Scientist: This site on the ribonuclease VapC from Methylobacteriaceae mixes oily side chains with acidic and basic ones. How can a small helical binder cover the oily parts without leaving charges buried and unpaired?

The target is MPSDAVPVAGRVFVDTNVFLYARDDRFPEKQAMARHWLEVLADRGLIVVSPQVLGELHAVILRGRLPIDPEDAQQTTLPLEEWSEGATDLALVGDAWSLWEQTRFQWWDCVILGSAIRAGCRFLLSEDYQHGREVEGMTIVNPFRALPESIFANS

The starting minibinder is MSSLSASSILSRLFGGEDIDYAKSFPRYYRAADKIAEENGDEDLRELLAELRGFRPKSRRDYYDYYYYFFYRR

Folding the sequences together gives this model.
């Protein structure tokens, strides 16, 4: 928890694909949208990720799928550790199983959901899930179908 | 010097010296206007209109305008 006494407006778990689009020159409009979301959220201190997100980002960079030399993977991803919360422990595995029973999402997607819920995130920002769906009080938001201004304005 | 501020973190992610905000922001504006129109959000469209023609020359220009946009209300 921040110690500054200002109420948290709602933290946002950011899925791997948002970070990928932010460096993907093949999709310039999605890149601009992803960068804008990240700028707004980071400025407000709202970004949460997990070790799984960081690992997935590493894997994509190392496979050469972005305009990032594999040698630069660590300098790209290491700073994001400042926003990482939690570990992939047995409690999370149990939570993910319960989420699989509820959603029937793919297993590793359920681990992401579990990480976001355990961190207390109000939103999960991702293109891949069902936009607008709620899971245990957390709302899934597609960064290409909604704007941070519509969600966080006047907060 | 080596602060892990939000701006430092994003600079590393975005590739730093390769970011052309003068190109990036118009792309955002066009996409955002379409989304606000599709969602019927006229209040947001009015706010976005204040960004029409905005051409940030740097990360600082982008942030300074954004703080004004958020705190003007």
């Amino acid at each position: 928890m921040p110690s500054d006494a200002v109420p948290v407006a709602g933290r946002v778990f950011v899925d791997t694909n948002v970070f990928l689009y932010a460096r993907d020159d093949r999709f310039p409009e999605k890149q601009a949208m992803a960068r804008h979301w990240l700028e707004v959220l980071a400025d407000r201190g709202l970004i949460v990720v997990s070790p799984q997100v960081l690992g997935e980002l590493h894997a994509v960079i190392l496979r050469g799928r972005l305009p990032i030399d594999p040698e630069d993977a660590q300098q790209t991803t290491l700073p994001l550790e400042e926003w990482s919360e939690g570990a992939t422990d047995l409690a999370l595995v149990g939570d993910a199983w319960s989420l699989w029973e509820q959603t029937r999402f793919q297993w590793w997607d359920c681990v992401i959901l579990g990480s976001a819920i355990r961190a207390g995130c109000r939103f999960l920002l991702s293109e891949d899930y069902q936009h607008g769906r709620e899971v245990e009080g957390m709302t899934i938001v597609n960064p290409f179908r909604a704007l941070p201004e519509s969600i966080f304005a006047n907060s | 010097m080596s602060s892990l501020s939000a701006s430092s973190i994003l600079s590393r992610l975005f590739g730093g010296e390769d970011i052309d905000y003068a190109k990036s922001f118009p792309r955002y504006y066009r996409a955002a206007d379409k989304i606000a129109e599709e969602n019927g959000d006229e209040d947001l469209r009015e706010l976005l209109a204040e960004l029409r023609g905005f051409r940030p020359k740097s990360r600082r220009d982008y942030y300074d305008y954004y703080y004004y946009f958020f705190y003007r209300r």

Colleague: We can compare variants with a reference, the best design so far. All the structures and binding effects come from calculation, not experiment.

Scientist: What happens with binder Leu13 to Glu, in helix 1?

Colleague: A large predicted loss. Leucine rests against target Phe19, with a backbone hydrogen bond to Arg23. With glutamate the model finds no reliable placement, perhaps because a charge is costly on this oily surface.

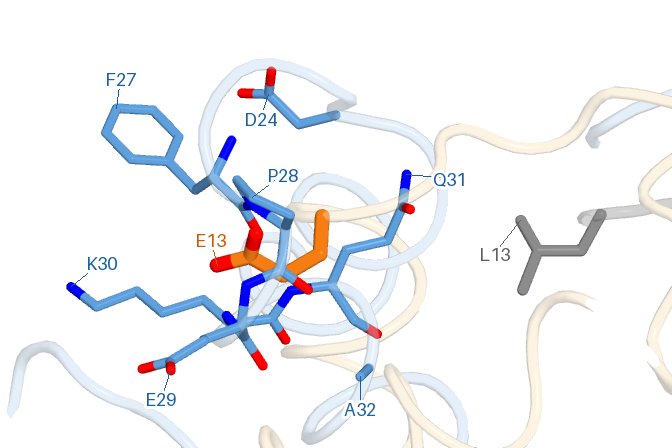
Leu13 to Glu, overlaid on the earlier pose near target Phe27, Pro28 and Glu29, with the old side chain gray, the new one orange and target residues blue. Each close-up shows one of several predicted models, with close polar atoms joined by dashes; the text goes by what most predictions agree on, which may be fewer bonds.

Scientist: And Leu48 to Phe, in helix 3?

Colleague: That is a predicted gain, and becomes the reference. Leucine makes no lasting contact, whereas phenylalanine reaches target Leu147. The larger ring probably covers hydrophobic surface that leucine cannot.

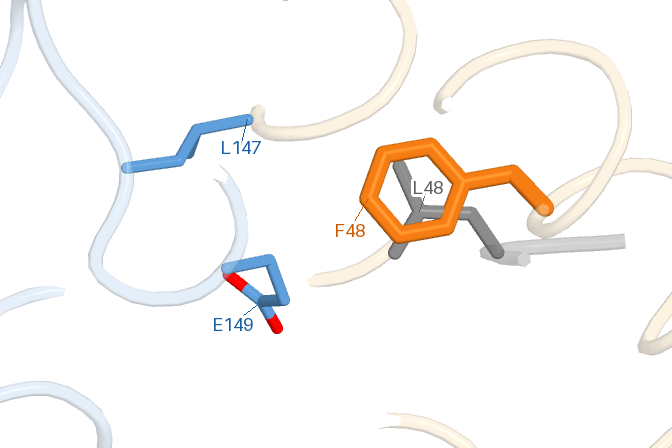
Leu48 to Phe, with target Leu147 and Glu149.

Scientist: What about Ala6 to Ile, Ile9 to Arg, Ser24 to Leu and Tyr71 to Ser together?

Colleague: This variant is more likely to bind, by the model, so all four carry forward. Ile6 keeps alanine's contact with target Ala42. Arg9 gives up target Leu80 but still lies along Pro79 and Trp83, adding a salt bridge to Glu82. Leu24 settles against target Ala32 and Arg35, where serine hardly made contact. Ser71 abandons tyrosine's contacts around target Phe152. No substitution can be credited separately.

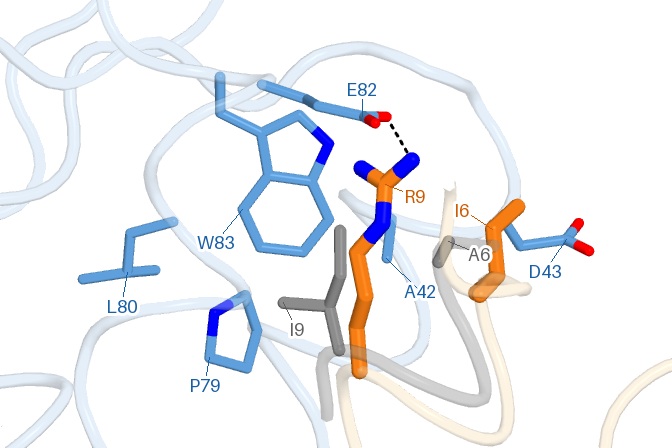
Ile9 to Arg and Ala6 to Ile, with target Ala42, Pro79, Glu82 and Trp83.

Scientist: How do Arg27 to Met in helix 2 and Tyr62 to His in helix 4 fare?

Colleague: They give a predicted loss. Methionine meets target Glu29, Lys30 and Met33, where arginine only grazed the surface. However, the shorter His62 loses tyrosine's hydrogen bond to target His36 and its contact with Glu39, which may outweigh that.

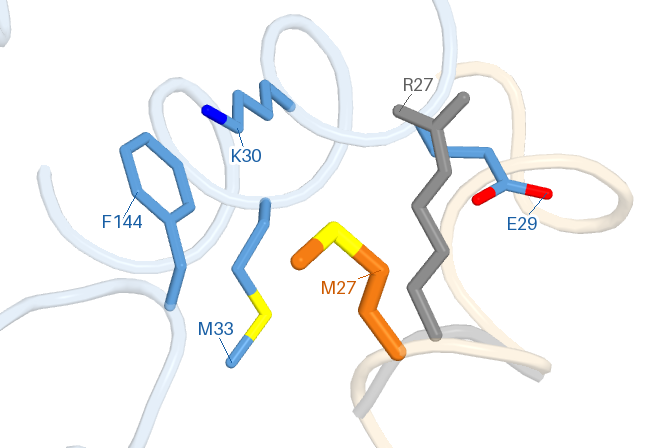
Arg27 to Met, with the old binder overlaid on the new pose, beside target Glu29, Lys30 and Met33.

Scientist: Suppose we take Tyr62 to Phe with Tyr67 to Arg, both in helix 4?

Colleague: The pair is less likely to bind, by the model. Phe62 keeps the packing but has no hydroxyl to bond with target His36. Arg67 trades a hydrogen bond and packing on target Asp43 for a salt bridge. Both replacements at 62 lose the same bond, suggesting it matters, though neither comes alone.

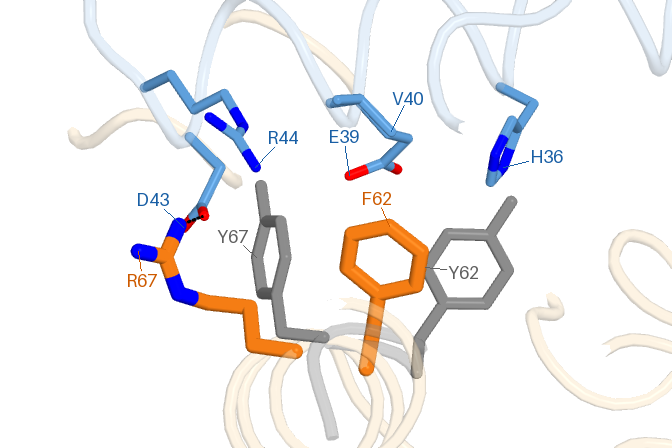
Tyr62 to Phe and Tyr67 to Arg, with target His36, Glu39 and Asp43.

Scientist: What of Leu13 to Phe with Arg72 to Pro, near the binder's end?

Colleague: The predicted loss is large. Phe13 leaves target Pro79 and Trp83 for Arg23, Leu57 and Thr76. The binder shifts, and its Phe14 loses a backbone hydrogen bond to target Arg35. Position 72 has no stable contact either way, so I suspect the ring, although proline could alter the backbone.

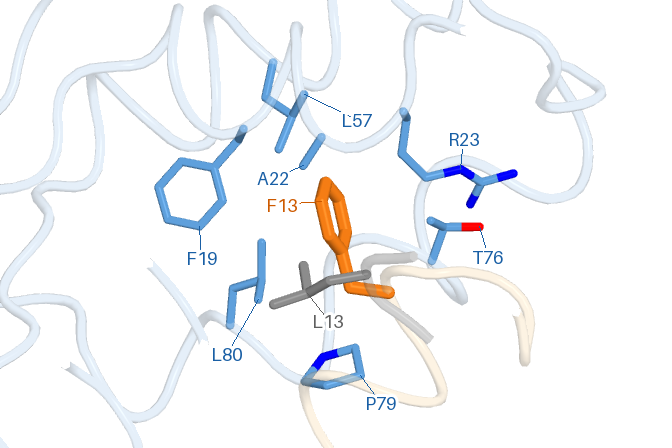
Leu13 to Phe, with target Phe19, Arg23, Leu57 and Thr76.

Scientist: And Gly15 to Gln, in the loop after helix 1?

Colleague: It comes out as a predicted loss. Glutamine leans on target Arg23, which glycine only brushes, but binder Arg12 and Leu13 both lose target Pro79. Glycine may permit a turn that seats the helix better.

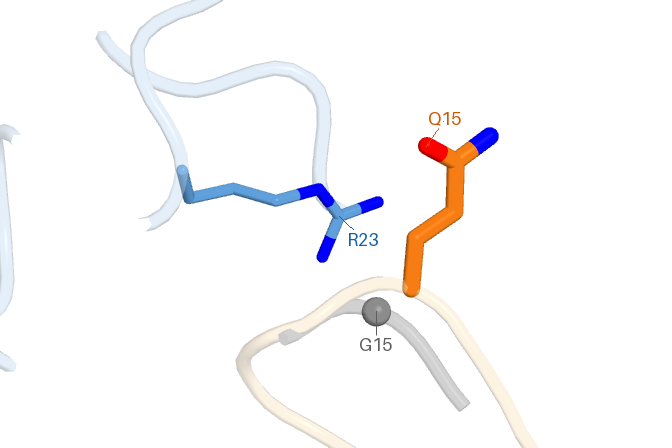
Gly15 to Gln, with target Arg23.

Scientist: How about Arg12 to Ile with Leu13 to Phe?

Colleague: By the model, that variant is less likely to bind. Ile12 stays on target Pro79 but loses the backbone hydrogen bond to Arg23. Phe13 again leaves target Pro79 and Trp83, and binder Phe14 again loses its bond to target Arg35.

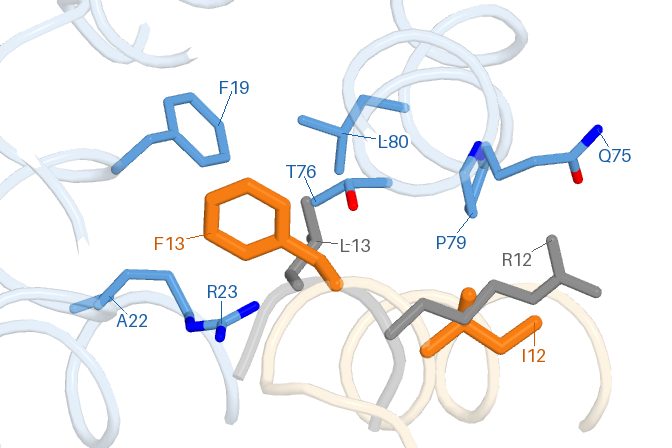
Leu13 to Phe and Arg12 to Ile, with target Phe19, Arg23, Thr76 and Pro79.

Scientist: What do Ile6 to Ala and Tyr63 to Asp do?

Colleague: Together they bring a predicted loss. Ala6 still touches target Ala42. Tyr63, in helix 4, hydrogen-bonds to target Glu39 and lies against Asp43. Aspartate gives that up and puts a negative charge beside target Asp43, so repulsion is a plausible contributor.

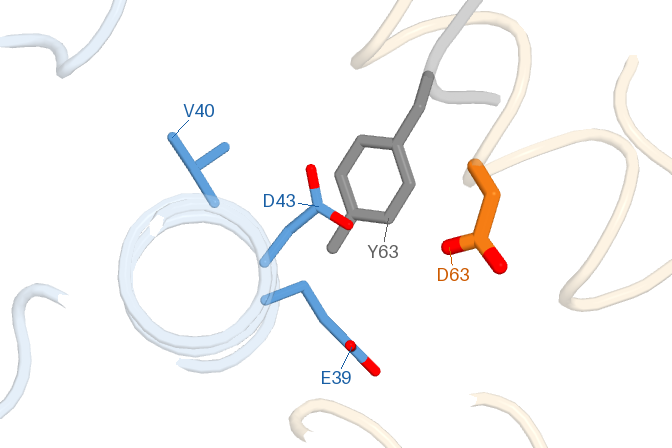
Tyr63 to Asp, with target Glu39, Val40 and Asp43.

Scientist: And Tyr21 to Lys in helix 2, with Phe70 to Tyr in helix 4?

Colleague: A large predicted loss, with no dependable pose. In the reference, Tyr21 packs against and hydrogen-bonds to target Glu39, while Phe70 touches target Glu149. Lysine might seem to suit an acid, but it lacks the ring. The contacts cannot say which substitution is responsible.

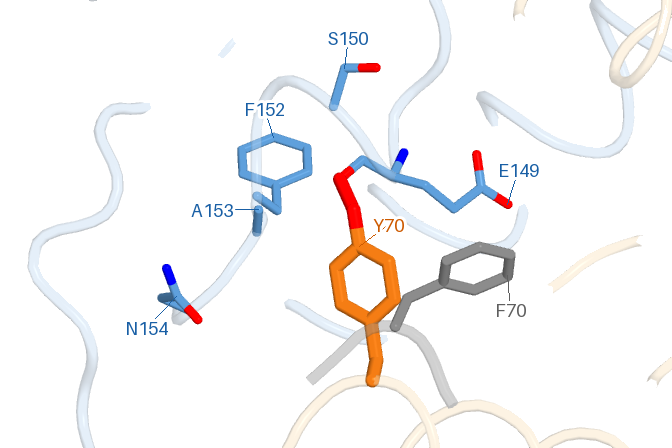
Phe70 to Tyr, with target Glu149, Phe152 and Ala153.

Scientist: What about Arg9 to Gly, Gly15 to Thr, Arg59 to Gln and Arg73 to Lys?

Colleague: This variant is far less likely to bind, by the model, and its placement is uncertain. It removes the salt bridges from Arg9 to target Glu82 and from Arg59, in helix 4, to target Glu39 and Asp43. It also replaces the loop glycine and Arg73, which bonds to target Glu149's backbone. Lost charge pairing may contribute, as may glycine loosening helix 1.

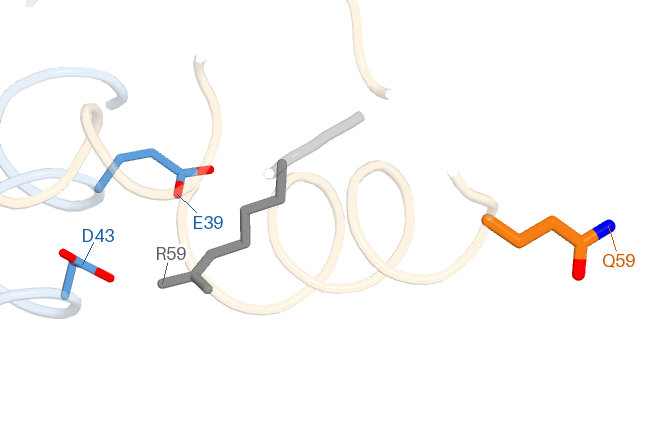
Arg59 to Gln, overlaid on the earlier pose, with target Glu39 and Asp43.

Scientist: Take Arg12 to Ile with Ile35 to Val, in helix 2.

Colleague: That yields a predicted gain, and both enter the reference. Ile12 retains target Pro79 and the backbone bond to Arg23, and adds Thr76. The smaller Val35 releases target Met33 and Phe144 but keeps Arg145 and Leu147. Binder Phe70 also picks up target Pro148 and Phe152. The binder may sit more snugly, but the two effects cannot be separated.

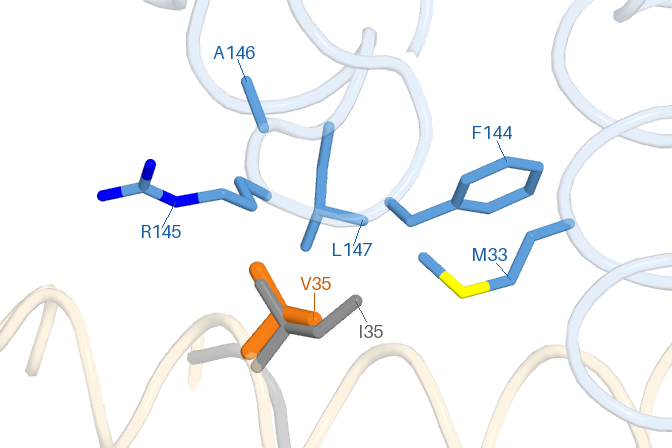
Ile35 to Val, with target Met33, Phe144, Arg145 and Leu147.

Scientist: And Leu13 to Phe by itself?

Colleague: Alone, it causes a large predicted loss. The ring keeps target Phe19 and Leu80 but again trades Pro79 and Trp83 for Arg23 and Thr76. Binder Ile12 and Phe14 lose their backbone bonds to the target. Taken with the glutamate result, this suggests the pocket needs leucine's shape as well as its oiliness.

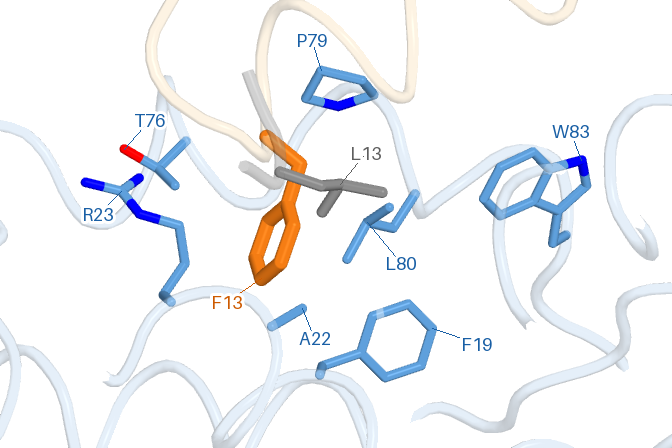
Leu13 to Phe, with target Phe19, Arg23, Pro79 and Trp83.

Scientist: What follows from Tyr21 to His, Tyr28 to Ile, Ala32 to Ile and Asp41 to Leu?

Colleague: The model makes binding much less likely and cannot settle on a pose. In the reference, Tyr21 hydrogen-bonds to target Glu39, Tyr28 in helix 2 to target His36 and Glu149, and the loop's Asp41 to target Ser150. Ile28 and Leu41 cannot make such side-chain bonds, and Ile32 may crowd target Leu147, which alanine already touches. Any of these changes could be responsible.

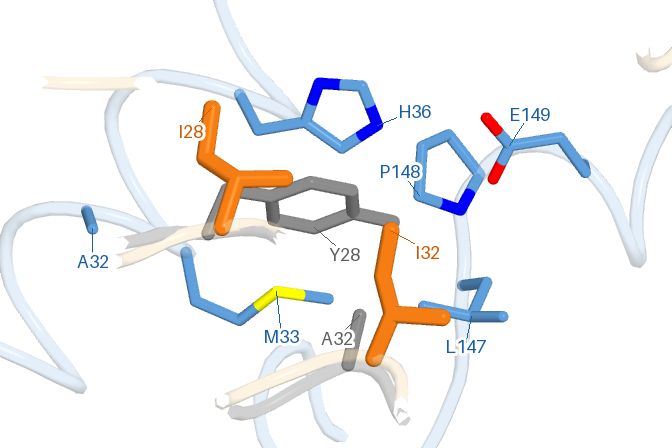
Tyr28 to Ile and Ala32 to Ile, with target Met33, His36, Leu147 and Glu149.

Scientist: And Met1 to Tyr with Val35 to Arg?

Colleague: Here the predicted loss is large, and no trustworthy pose emerges. The terminal methionine only skims target Glu82, whereas Val35 sits against target Arg145 and Leu147. A long, positive side chain there may crowd the site and repel that arginine, though Tyr1 cannot be excluded.

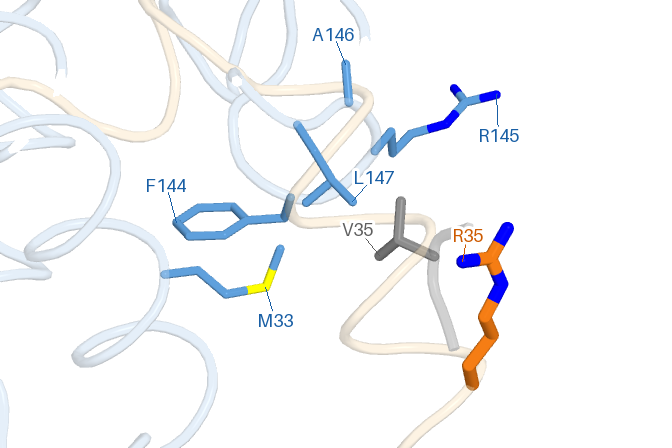
Val35 to Arg, overlaid on the earlier pose, with target Arg145 and Leu147.

Scientist: What about Ile6 to Ala, Arg9 to Ile, Tyr66 to Ala and Tyr67 to Glu?

Colleague: They add up to a large predicted loss. Ala6 keeps target Ala42, and Ile9 packs around target Trp83 but cannot pair with Glu82. In helix 4, Ala66 forfeits tyrosine's hydrogen bonds to target His36 and Glu149, and Glu67 loses target Asp43 and Arg44. Stripping both rings probably matters, but neither is isolated.

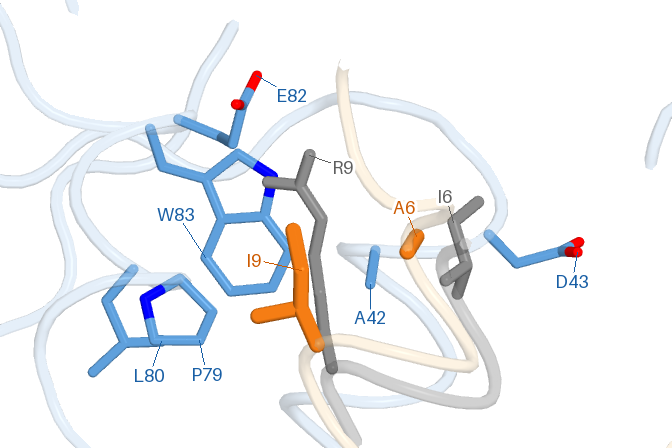
Arg9 to Ile and Ile6 to Ala, with target Ala42, Pro79, Glu82 and Trp83.

Scientist: Which design is best overall?

Colleague: The one carrying Ile6, Arg9, Ile12, Leu24, Val35, Phe48 and Ser71. By the model, it is far more likely to bind than the start, with a confidently predicted interface.

Its sequence is MSSLSISSRLSILFGGEDIDYAKLFPRYYRAADKVAEENGDEDLRELFAELRGFRPKSRRDYYDYYYYFFSRR

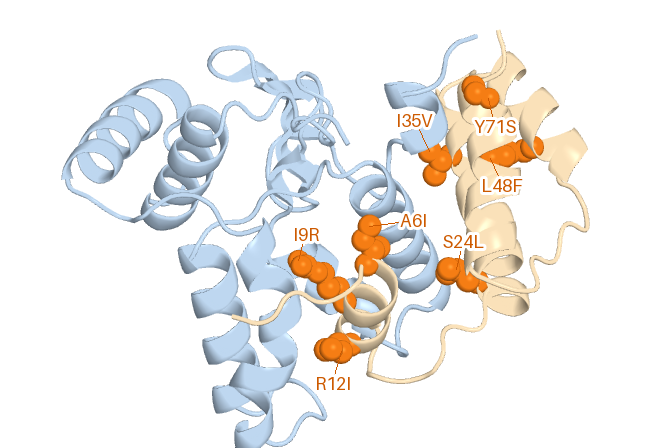
The final complex, with the target pale blue, the binder pale orange and side chains that differ from the start as orange spheres.

Scientist: So what does this target want from a binder?

Colleague: The predictions favor leucine at binder position 13, against target Phe19, Pro79, Leu80 and Trp83, with Phe14 beside it and glycine at 15. They also favor phenylalanine at 48, reaching target Leu147. Those choices at 13, 15 and 48 rest on single substitutions.

The rest is inferred from combined changes and contacts. Tyrosines at 21, 28, 62, 63, 66 and 67 suit the surface around target His36, Glu39, Asp43 and Glu149, offering rings for packing and hydroxyls for hydrogen bonds. Arginines at 9 and 59 pair with target acids, and compact hydrophobic side chains suit 12 and 35. The predictions argue against glutamate or phenylalanine at 13, an acid facing target Asp43, arginine beside target Arg145, and stripping away the interface tyrosines.